# A helical minibinder on the strands of UPF0235 protein Deia_00987

The surface covered on the bacterial UPF0235 protein Deia_00987 consisted of strands and adjoining loops, with a basic patch, an aliphatic center, a pair of asparagines and an exposed phenylalanine. A 78-residue minibinder lay against it.

Target sequence: MKINVKIFPCSKKQNLEILKDIFGNEVYEVRVISVPEDGKANRELIEILSKHFNTPKSNITIKSGLSSRAKVVEIIN

Starting binder: SGEPLSDEEEMVLIAINQMNQRIDEIEKEGDVEKVKKIIRTIEEALKNPEFSKETHRKLRELLKKYKALLKKVEAAAQ

Predicted structure:
């Protein structure tokens, strides 16, 4: 399945919220502590999603995004 | 261009892309009232003057597709 993620790096603590867009589609707003550089925020994002979906990290792929913070993530169940 | 987008505009562009991909799914559902609601939502988004010219163009293209979809779904419901 594919999910839409809005990532917020350099946050005070980790958080995951599920919101609805203007069409009622789910958007995952994920706050990470890591900086965005060197893939650090992306690795932390994968860790958070791995726990949330109870799936190995290897099943989670960050696809190309529409912006630096807006990502499409593919999850194999 | 390479100009940064606002958070709201980024989310709308993602939503537009997703709604373009869901057209066949929504047609199969055959829910006339759902398609009408999608059209109203696009029309409301077009009223936002803060969105870029590019975003408005994409919203108008999406609107055209969903209006055509409404006709298909209405005809199938007859």
């Amino acid at each position: 399945m594919k999910i839409n993620v809005k990532i917020f790096p350099c946050s005070k603590k980790q958080n995951l919220e599920i919101l609805k867009d203007i069409f009622g589609n789910e958007v995952y707003e994920v706050r990470v502590i890591s900086v965005p550089e060197d893939g650090k925020a992306n690795r932390e994002l994968i860790e958070i999603l791995s726990k949330h979906f109870n799936t190995p990290k290897s099943n989670i792929t960050i696809k190309s995004g529409l912006s630096s913070r807006a990502k499409v993530v593919e999850i194999i169940n | 261009s390479g100009e940064p987008l606002s958070d709201e505009e980024e989310m709308v562009l993602i939503a537009i892309n997703q709604m373009n991909q869901r057209i066949d799914e929504i047609e199969k559902e055959g829910d006339v009232e759902k398609v009408k609601k999608i059209i109203r939502t696009i029309e409301e988004a077009l009223k936002n003057p803060e969105f870029s010219k590019e975003t408005h163009r994409k919203l108008r293209e999406l609107l055209k597709k969903y209006k055509a979809l409404l006709k298909k779904v209405e005809a199938a419901a007859q």

On the binder's first helix, D7 and E10 paired with target K6 and R69, while M11 and I14 rested on the strands. Binder Q18 and R22 hydrogen-bonded to target N4 and N25, respectively. Side chains from the first and second helices gathered around target F23.

At each step a script made replacements in the baseline, the best design up to that point. All structures, gains, losses and neutral effects described here were computational estimates, not measurements.

## The first helix across the strands

Step 1 combined M11I, I14W and A45I. M11 had rested on target K6 and V27, and I14 on target N4, L66 and A70, while A45 only grazed target I22. The predicted consequence for complex formation was a large loss. No reliable pose emerged, so new contacts could not be assigned. Tryptophan may have been too bulky for the space between helix and strands.

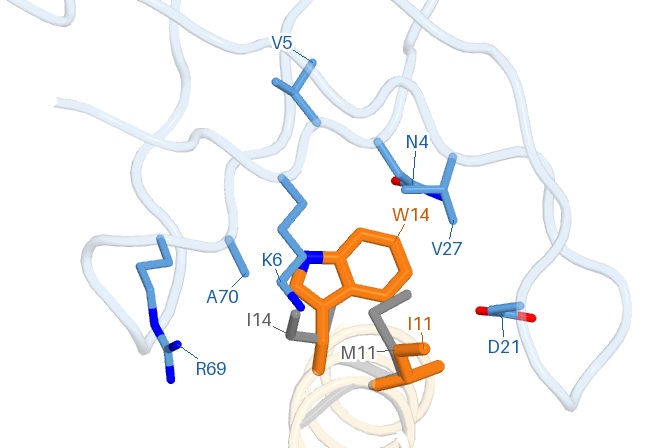
Binder replacements I14W and M11I near target N4, K6, V27 and A70, with the old binder laid onto the new pose, old side chains gray, new ones orange and target residues blue. The close-ups each come from a single predicted structure, whose polar contacts are dashed; the text follows the consensus of the predictions, so the two can differ.

Step 2 paired M11W, at the contact with target K6 and V27, with M19V, at a contact with target F23. For this binder, the pair was predicted to hinder binding. Its placement was uncertain; a rigid ring and a short branched chain perhaps adapted less readily than the flexible methionines.

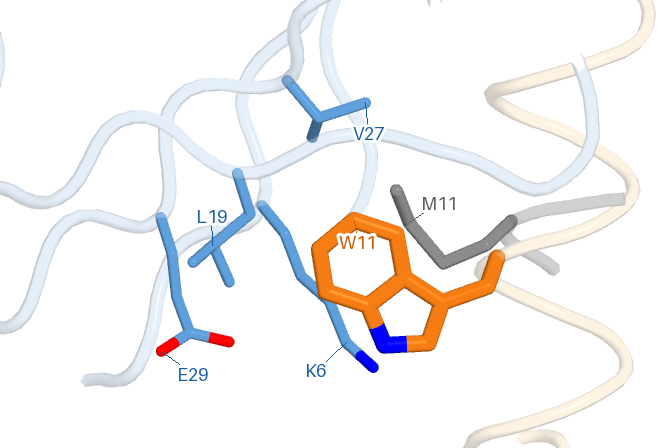
Binder M11W with target K6, L19, V27 and E29.

Step 3 introduced I14L, Q18T and T41W. I14 had covered target N4, L66 and A70, Q18 had hydrogen-bonded to target N4, and T41 had touched target I22 and F23. The prediction was a far worse binder, without a dependable pose. Altered shape on either helix could have been responsible, and the starting design remained the baseline.

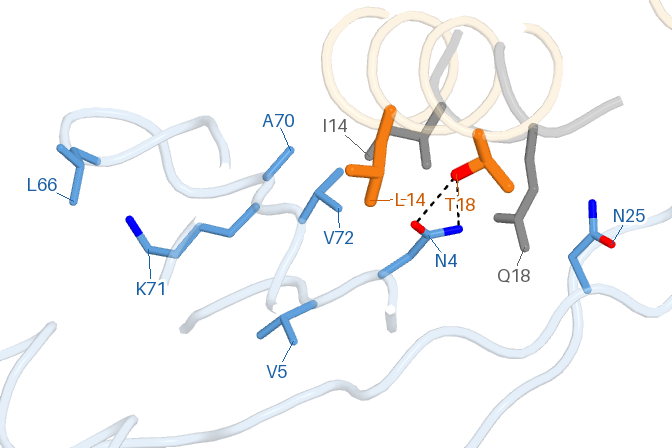
Binder I14L and Q18T with target N4, N25, L66 and A70.

Step 4 made E10D, Q18S and I38F. E10 had formed salt bridges with target K6 and R69 and a hydrogen bond with S67. Q18 had met target N4 and N25, and I38 had met target F23. Introduced into this binder, the set was a large improvement for predicted binding and became the baseline.

D10 gave up target R69 but kept the bonds to K6 and S67, and now lay against K6 and A70. S18 preserved the hydrogen bond to target N4, and F38 brought an aromatic ring to target F23. Binder D7 also gained contact with target F8, as did I14 with target K6 and V27. Shorter polar side chains plausibly let the helix settle closer, although no replacement could be credited alone.

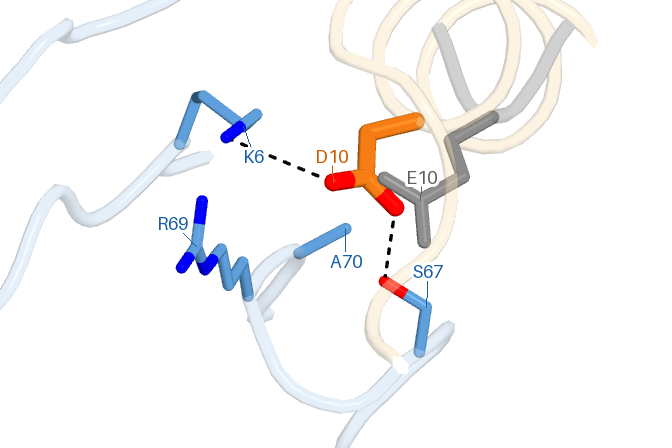
Binder E10D with target K6, S67, R69 and A70.

## The rim and the flanks of the target's F23 loop

Step 5 combined G2N, P4D and R22K. G2 had no lasting partner, P4 leaned on target R69, and R22 hydrogen-bonded to target N25. The computed consequence for complex formation was essentially no difference, and the baseline stood. N2 and D4 made no stable contact, while K22 kept the bond to target N25, suggesting that another long donor could serve there.

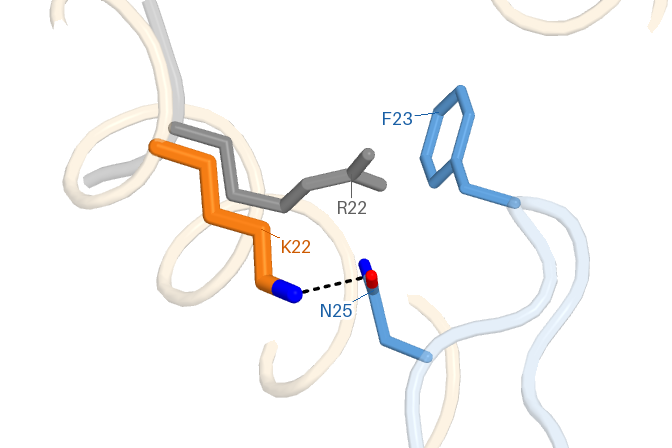
Binder R22K with target F23 and N25.

Step 6 brought D10A, A15Y and T41W. D10 had engaged target K6, S67 and A70, A15 had sat against target D21 and F23, and T41 against target I22 and F23. These replacements were predicted to hinder binding severely, and the complex could not be modelled with confidence. Alanine removed a charged anchor, and the large rings may have crowded the target loop.

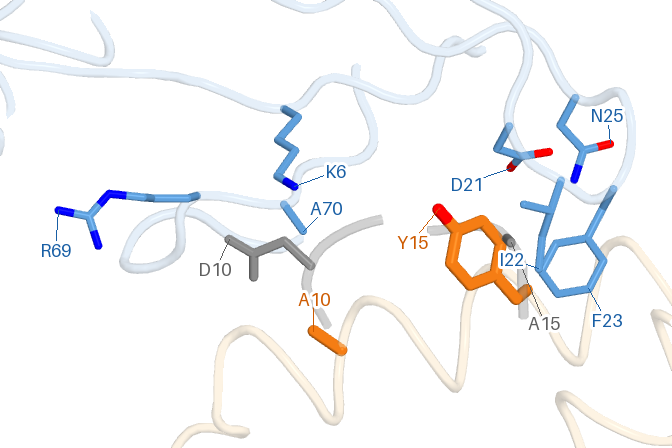
Binder A15Y and D10A with target K6, D21, F23 and A70.

Step 7 paired D7W with A15T. D7 had formed a salt bridge with target K6 and touched F8; A15 had adjoined target D21 and F23. The result was a much poorer predicted binder with no trustworthy pose. Either the lost charge or a branched side chain in alanine's place might have explained it.

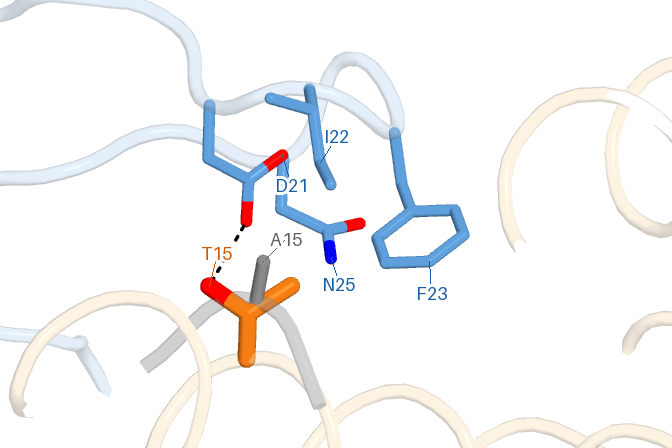
Binder A15T with target D21, I22, F23 and N25.

Step 8 made D10E, S18L and I42H. D10 had bonded to target K6 and S67, and S18 to target N4, while I42 rested on target F23. In this binder, the combination was a major setback for predicted binding.

L18 spread over target K2, I3, N4, N25 and V72, but its side chain could not hydrogen-bond. E10 retained only its salt bridge to target K6, D7 lost its own, and H42 stayed on target F23. Broader packing apparently did not repay the missing polar bonds.

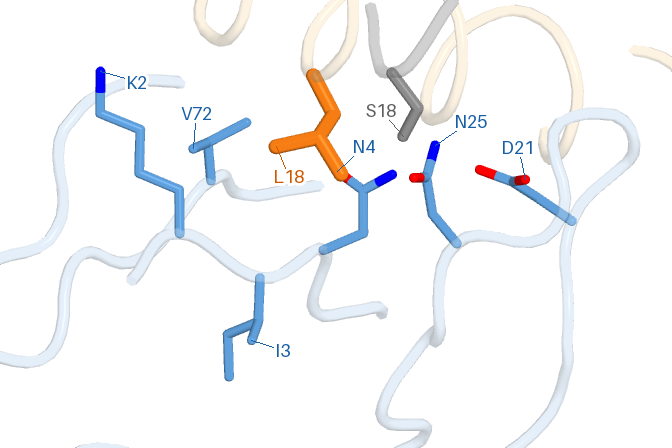
Binder S18L with target K2, I3, N4, N25 and V72.

Step 9 applied G2N and P4D alone, replacing an unengaged glycine and the proline beside target R69. The predicted effect on complex formation was negligible, and neither was kept. Neither new residue held a steady contact, so the proline's packing seemed dispensable. Comparison with step 5 also implied that R22K had been roughly neutral.

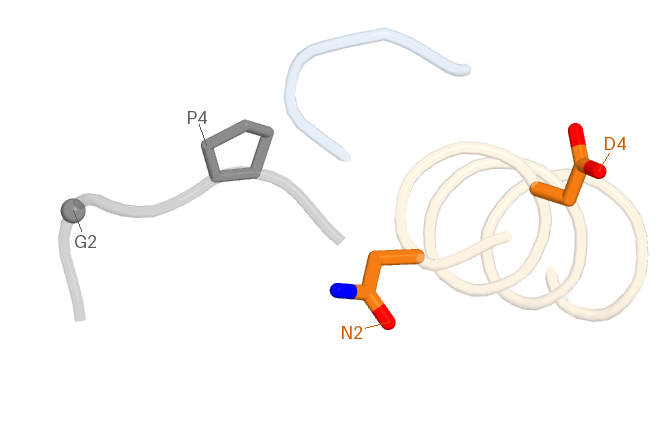
Binder P4D and G2N, with the old binder laid onto the new pose and no target residue near enough to draw.

## Around the target's K6 and N4

Step 10 combined D7E, F38M and T41V. D7 had engaged target K6 and F8, F38 had touched target F23, and T41 target I22 and F23. For this binder, the set was expected to hinder binding greatly. E7 kept the salt bridge to target K6 but lost its packing and approached target E29. M38 scarcely reached target F23, whereas V41 preserved threonine's contacts. Charge repulsion and thinner packing were both plausible costs.

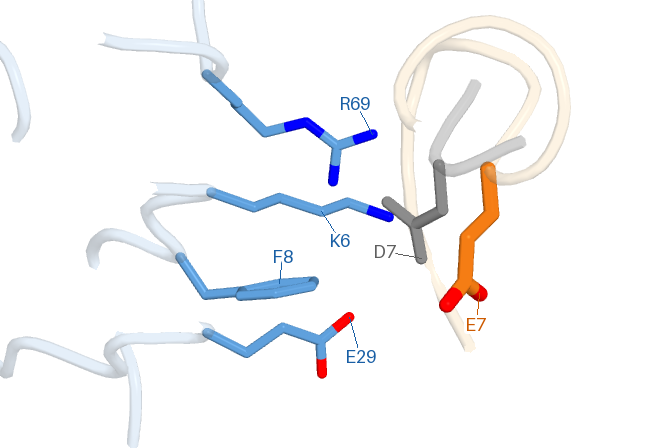
Binder D7E with target K6, F8, E29 and R69.

Step 11 introduced E3P, M11L and T41I. E3 had no regular partner, M11 in this baseline touched target V27, and T41 lay on target I22 and F23. The prediction was a better binder, which became the baseline. P3 remained unengaged, L11 met target K6, and I41 kept threonine's partners. Isoleucine may have matched those nonpolar loop residues better, but the similar contacts left the cause unresolved.

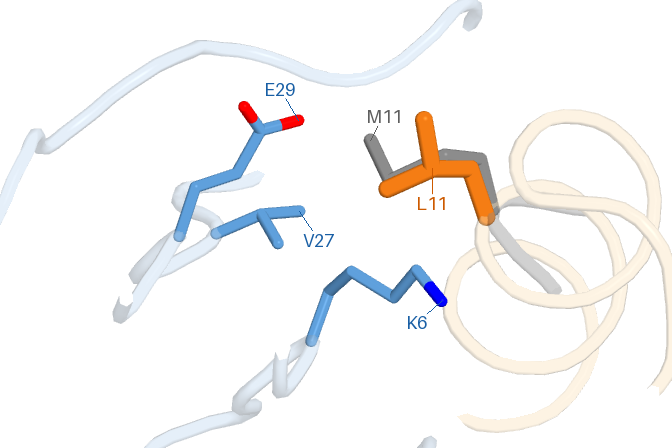
Binder M11L with target K6, V27 and E29.

Step 12 made D10K, I14S and S18D. D10 had paired with target K6, I14 had spanned target N4, K6, V27, L66 and A70, and S18 had bonded to target N4. Together they were a severe setback for modelled binding. No convincing pose remained, probably because a positive charge replaced a lysine's acidic partner while the central hydrophobic side chain disappeared.

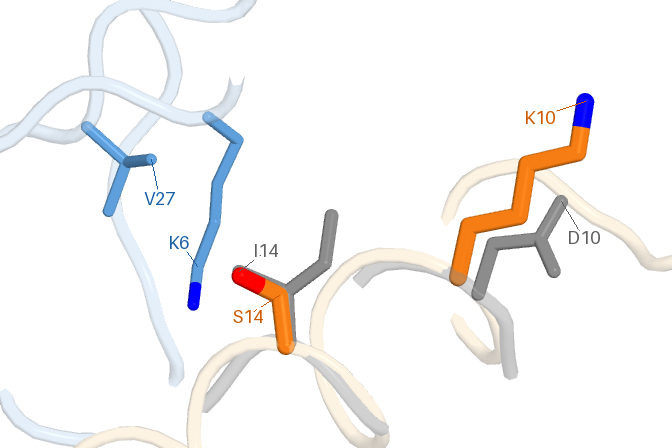
Binder I14S and D10K near target K6 and V27, with the old binder laid onto the new pose.

Step 13 brought A15M, N17H and S18V. A15 had touched target D21 and F23, N17 target L66, and S18 target N4 and N25. The computed consequence for complex formation was a heavy loss. H17 added contact with target V72, but M15 retained only target F23 and V18 only target N25. Losing the hydrogen bond to target N4 was a possible cause, as in step 8; so was bulk at binder position 15.

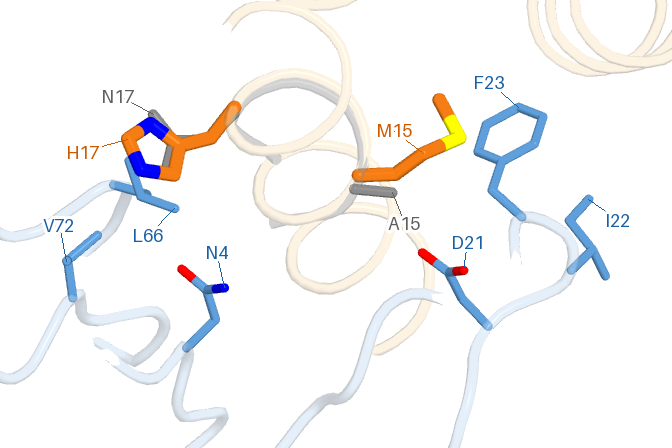
Binder A15M and N17H with target N4, D21, F23, L66 and V72.

## The second helix

Step 14 paired E43K with A45M, at positions that had no persistent target contact. For this binder, the pair was predicted to help binding, and both were carried forward. M45 reached target F23, while K43 made no steady contact. Binder R22 gained a hydrogen bond to the backbone of target F23, and A15 lost touch with target D21. Fuller enclosure of the phenylalanine was the likeliest explanation, though an indirect effect of the charge reversal could not be excluded.

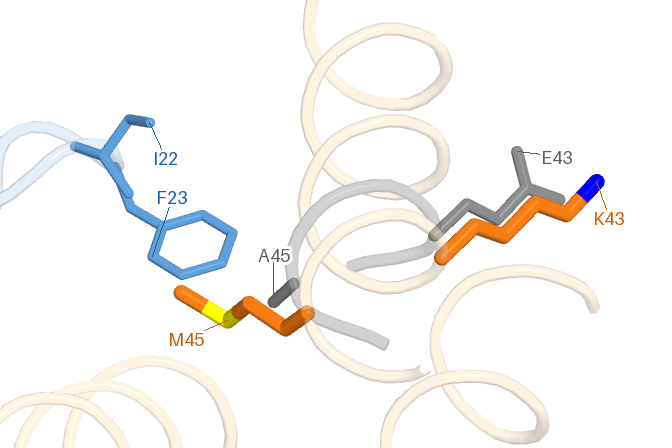
Binder A45M and E43K with target I22 and F23.

## From the basic patch to the aromatic loop

Step 15 combined D7Q and L13R. D7 had engaged target K6 and F8, and L13 had covered target L66. The prediction was a far weaker binder. Q7 merely brushed its former partners, R13 found none, and binder R22 lost its bond to the target backbone. Giving up both a salt bridge and a hydrophobic contact probably loosened the fit.

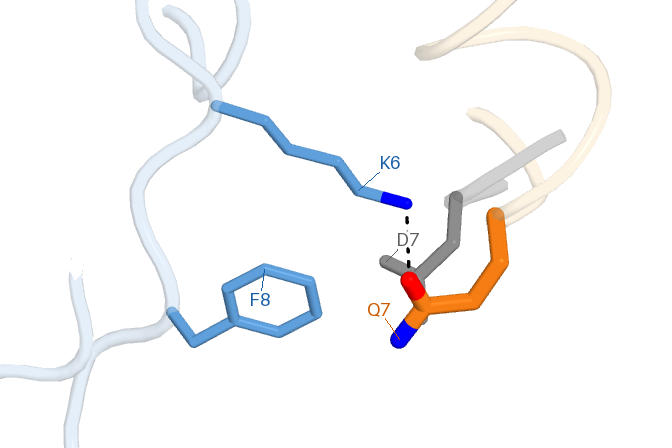
Binder D7Q with target K6 and F8.

Step 16 made L13D, I14R and R22K. L13 and I14 had covered target L66, with I14 extending across the strands, and R22 had bonded to target F23 and N25. Introduced together, they were a large setback for predicted binding, and the pose was unresolved. Charged groups over the largely nonpolar center seemed more suspect than R22K, which an earlier baseline had tolerated.

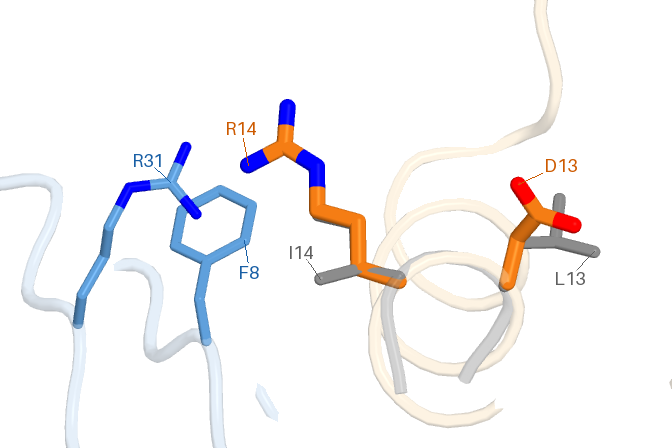
Binder I14R and L13D near target F8 and R31, with the old binder laid onto the new pose.

Step 17 paired D10E with S18N. D10 had engaged target K6, S67 and A70, and S18 target N4 and N25. The predicted consequence for complex formation was a steep loss. N18 kept serine's contacts, but E10 switched its salt bridge from target K6 to R69, and binder L13 and I14 both lost target L66. The longer side chains may have shifted the helix off its hydrophobic seat, consistent with step 4.

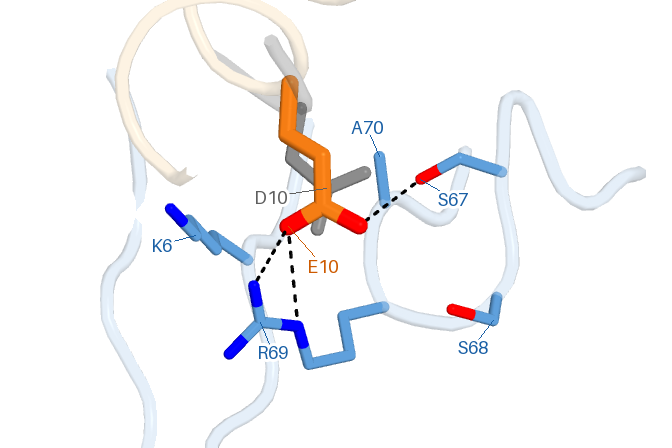
Binder D10E with target K6, S67, R69 and A70.

Step 18 introduced D7E, at the contact with target K6 and F8, and A15G, beside target F23. The pair was computed to hinder binding strongly. E7 kept its packing and made a backbone hydrogen bond with target K6, but lost the salt bridge. G15 hardly met the target, and R22 lost its bond to target F23. Poorer acid placement may have contributed, along with glycine's missing methyl group and low helix propensity.

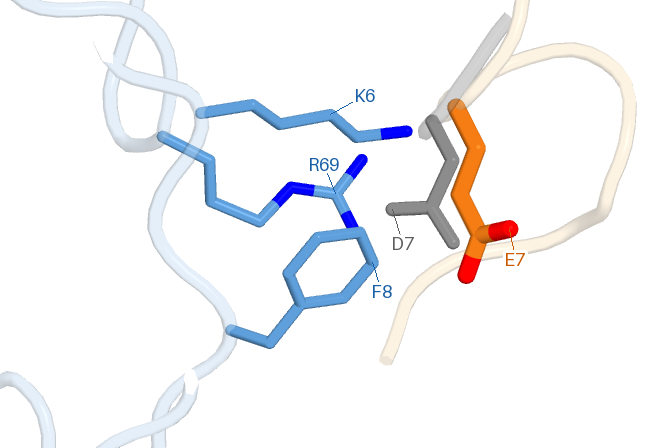
Binder D7E with target K6, F8 and R69.

Step 19 combined R22F and F38A. R22 had hydrogen-bonded to target N25 and the backbone of target F23, the residue on which F38 rested. The prediction was a much worse binder. F22 touched target N25 without either bond, A38 still met target F23, and I14 lost target L66. The missing donor and the smaller surface at binder position 38 were both plausible causes.

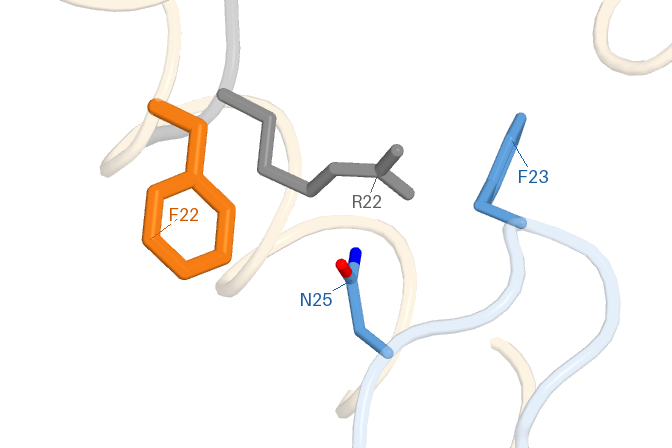
Binder R22F with target F23 and N25.

## The whole interface

The best design was the baseline from step 14, carrying E3P, E10D, M11L, Q18S, I38F, T41I, E43K and A45M. It was predicted to bind far better than the starting design, with a confidently modelled interface.

Final binder: SGPPLSDEEDLVLIAINSMNQRIDEIEKEGDVEKVKKFIRIIKEMLKNPEFSKETHRKLRELLKKYKALLKKVEAAAQ

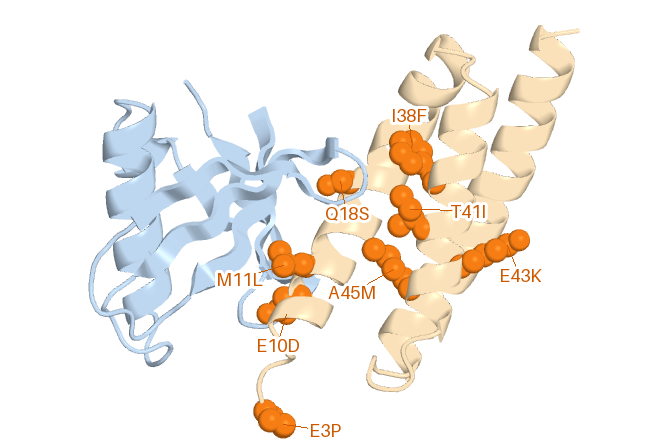
The final complex, with the target pale blue, the binder pale orange and side chains that differ from the start as orange spheres.

The predictions favored short side chains at the first helix's close polar contacts: aspartates at binder positions 7 and 10 for target K6, and serine at 18 for target N4. Between them they favored L11, L13 and I14 over the strands, and alanine at 15. Around target F23 they favored a nonpolar enclosure of binder M19, F38, I41, I42 and M45, with a long hydrogen-bond donor at 22 reaching target N25.

They disfavored lengthening or removing the aspartates, placing charge at binder positions 13 and 14, enlarging 18, changing the size of 15, shrinking 38, and putting tryptophan at 7, 11, 14 or 41. Because replacements came in groups, these preferences were inferred from combinations. Overall, the predictions favored a closely seated helix with short polar anchors, beside generous hydrophobic cover for the target's phenylalanine.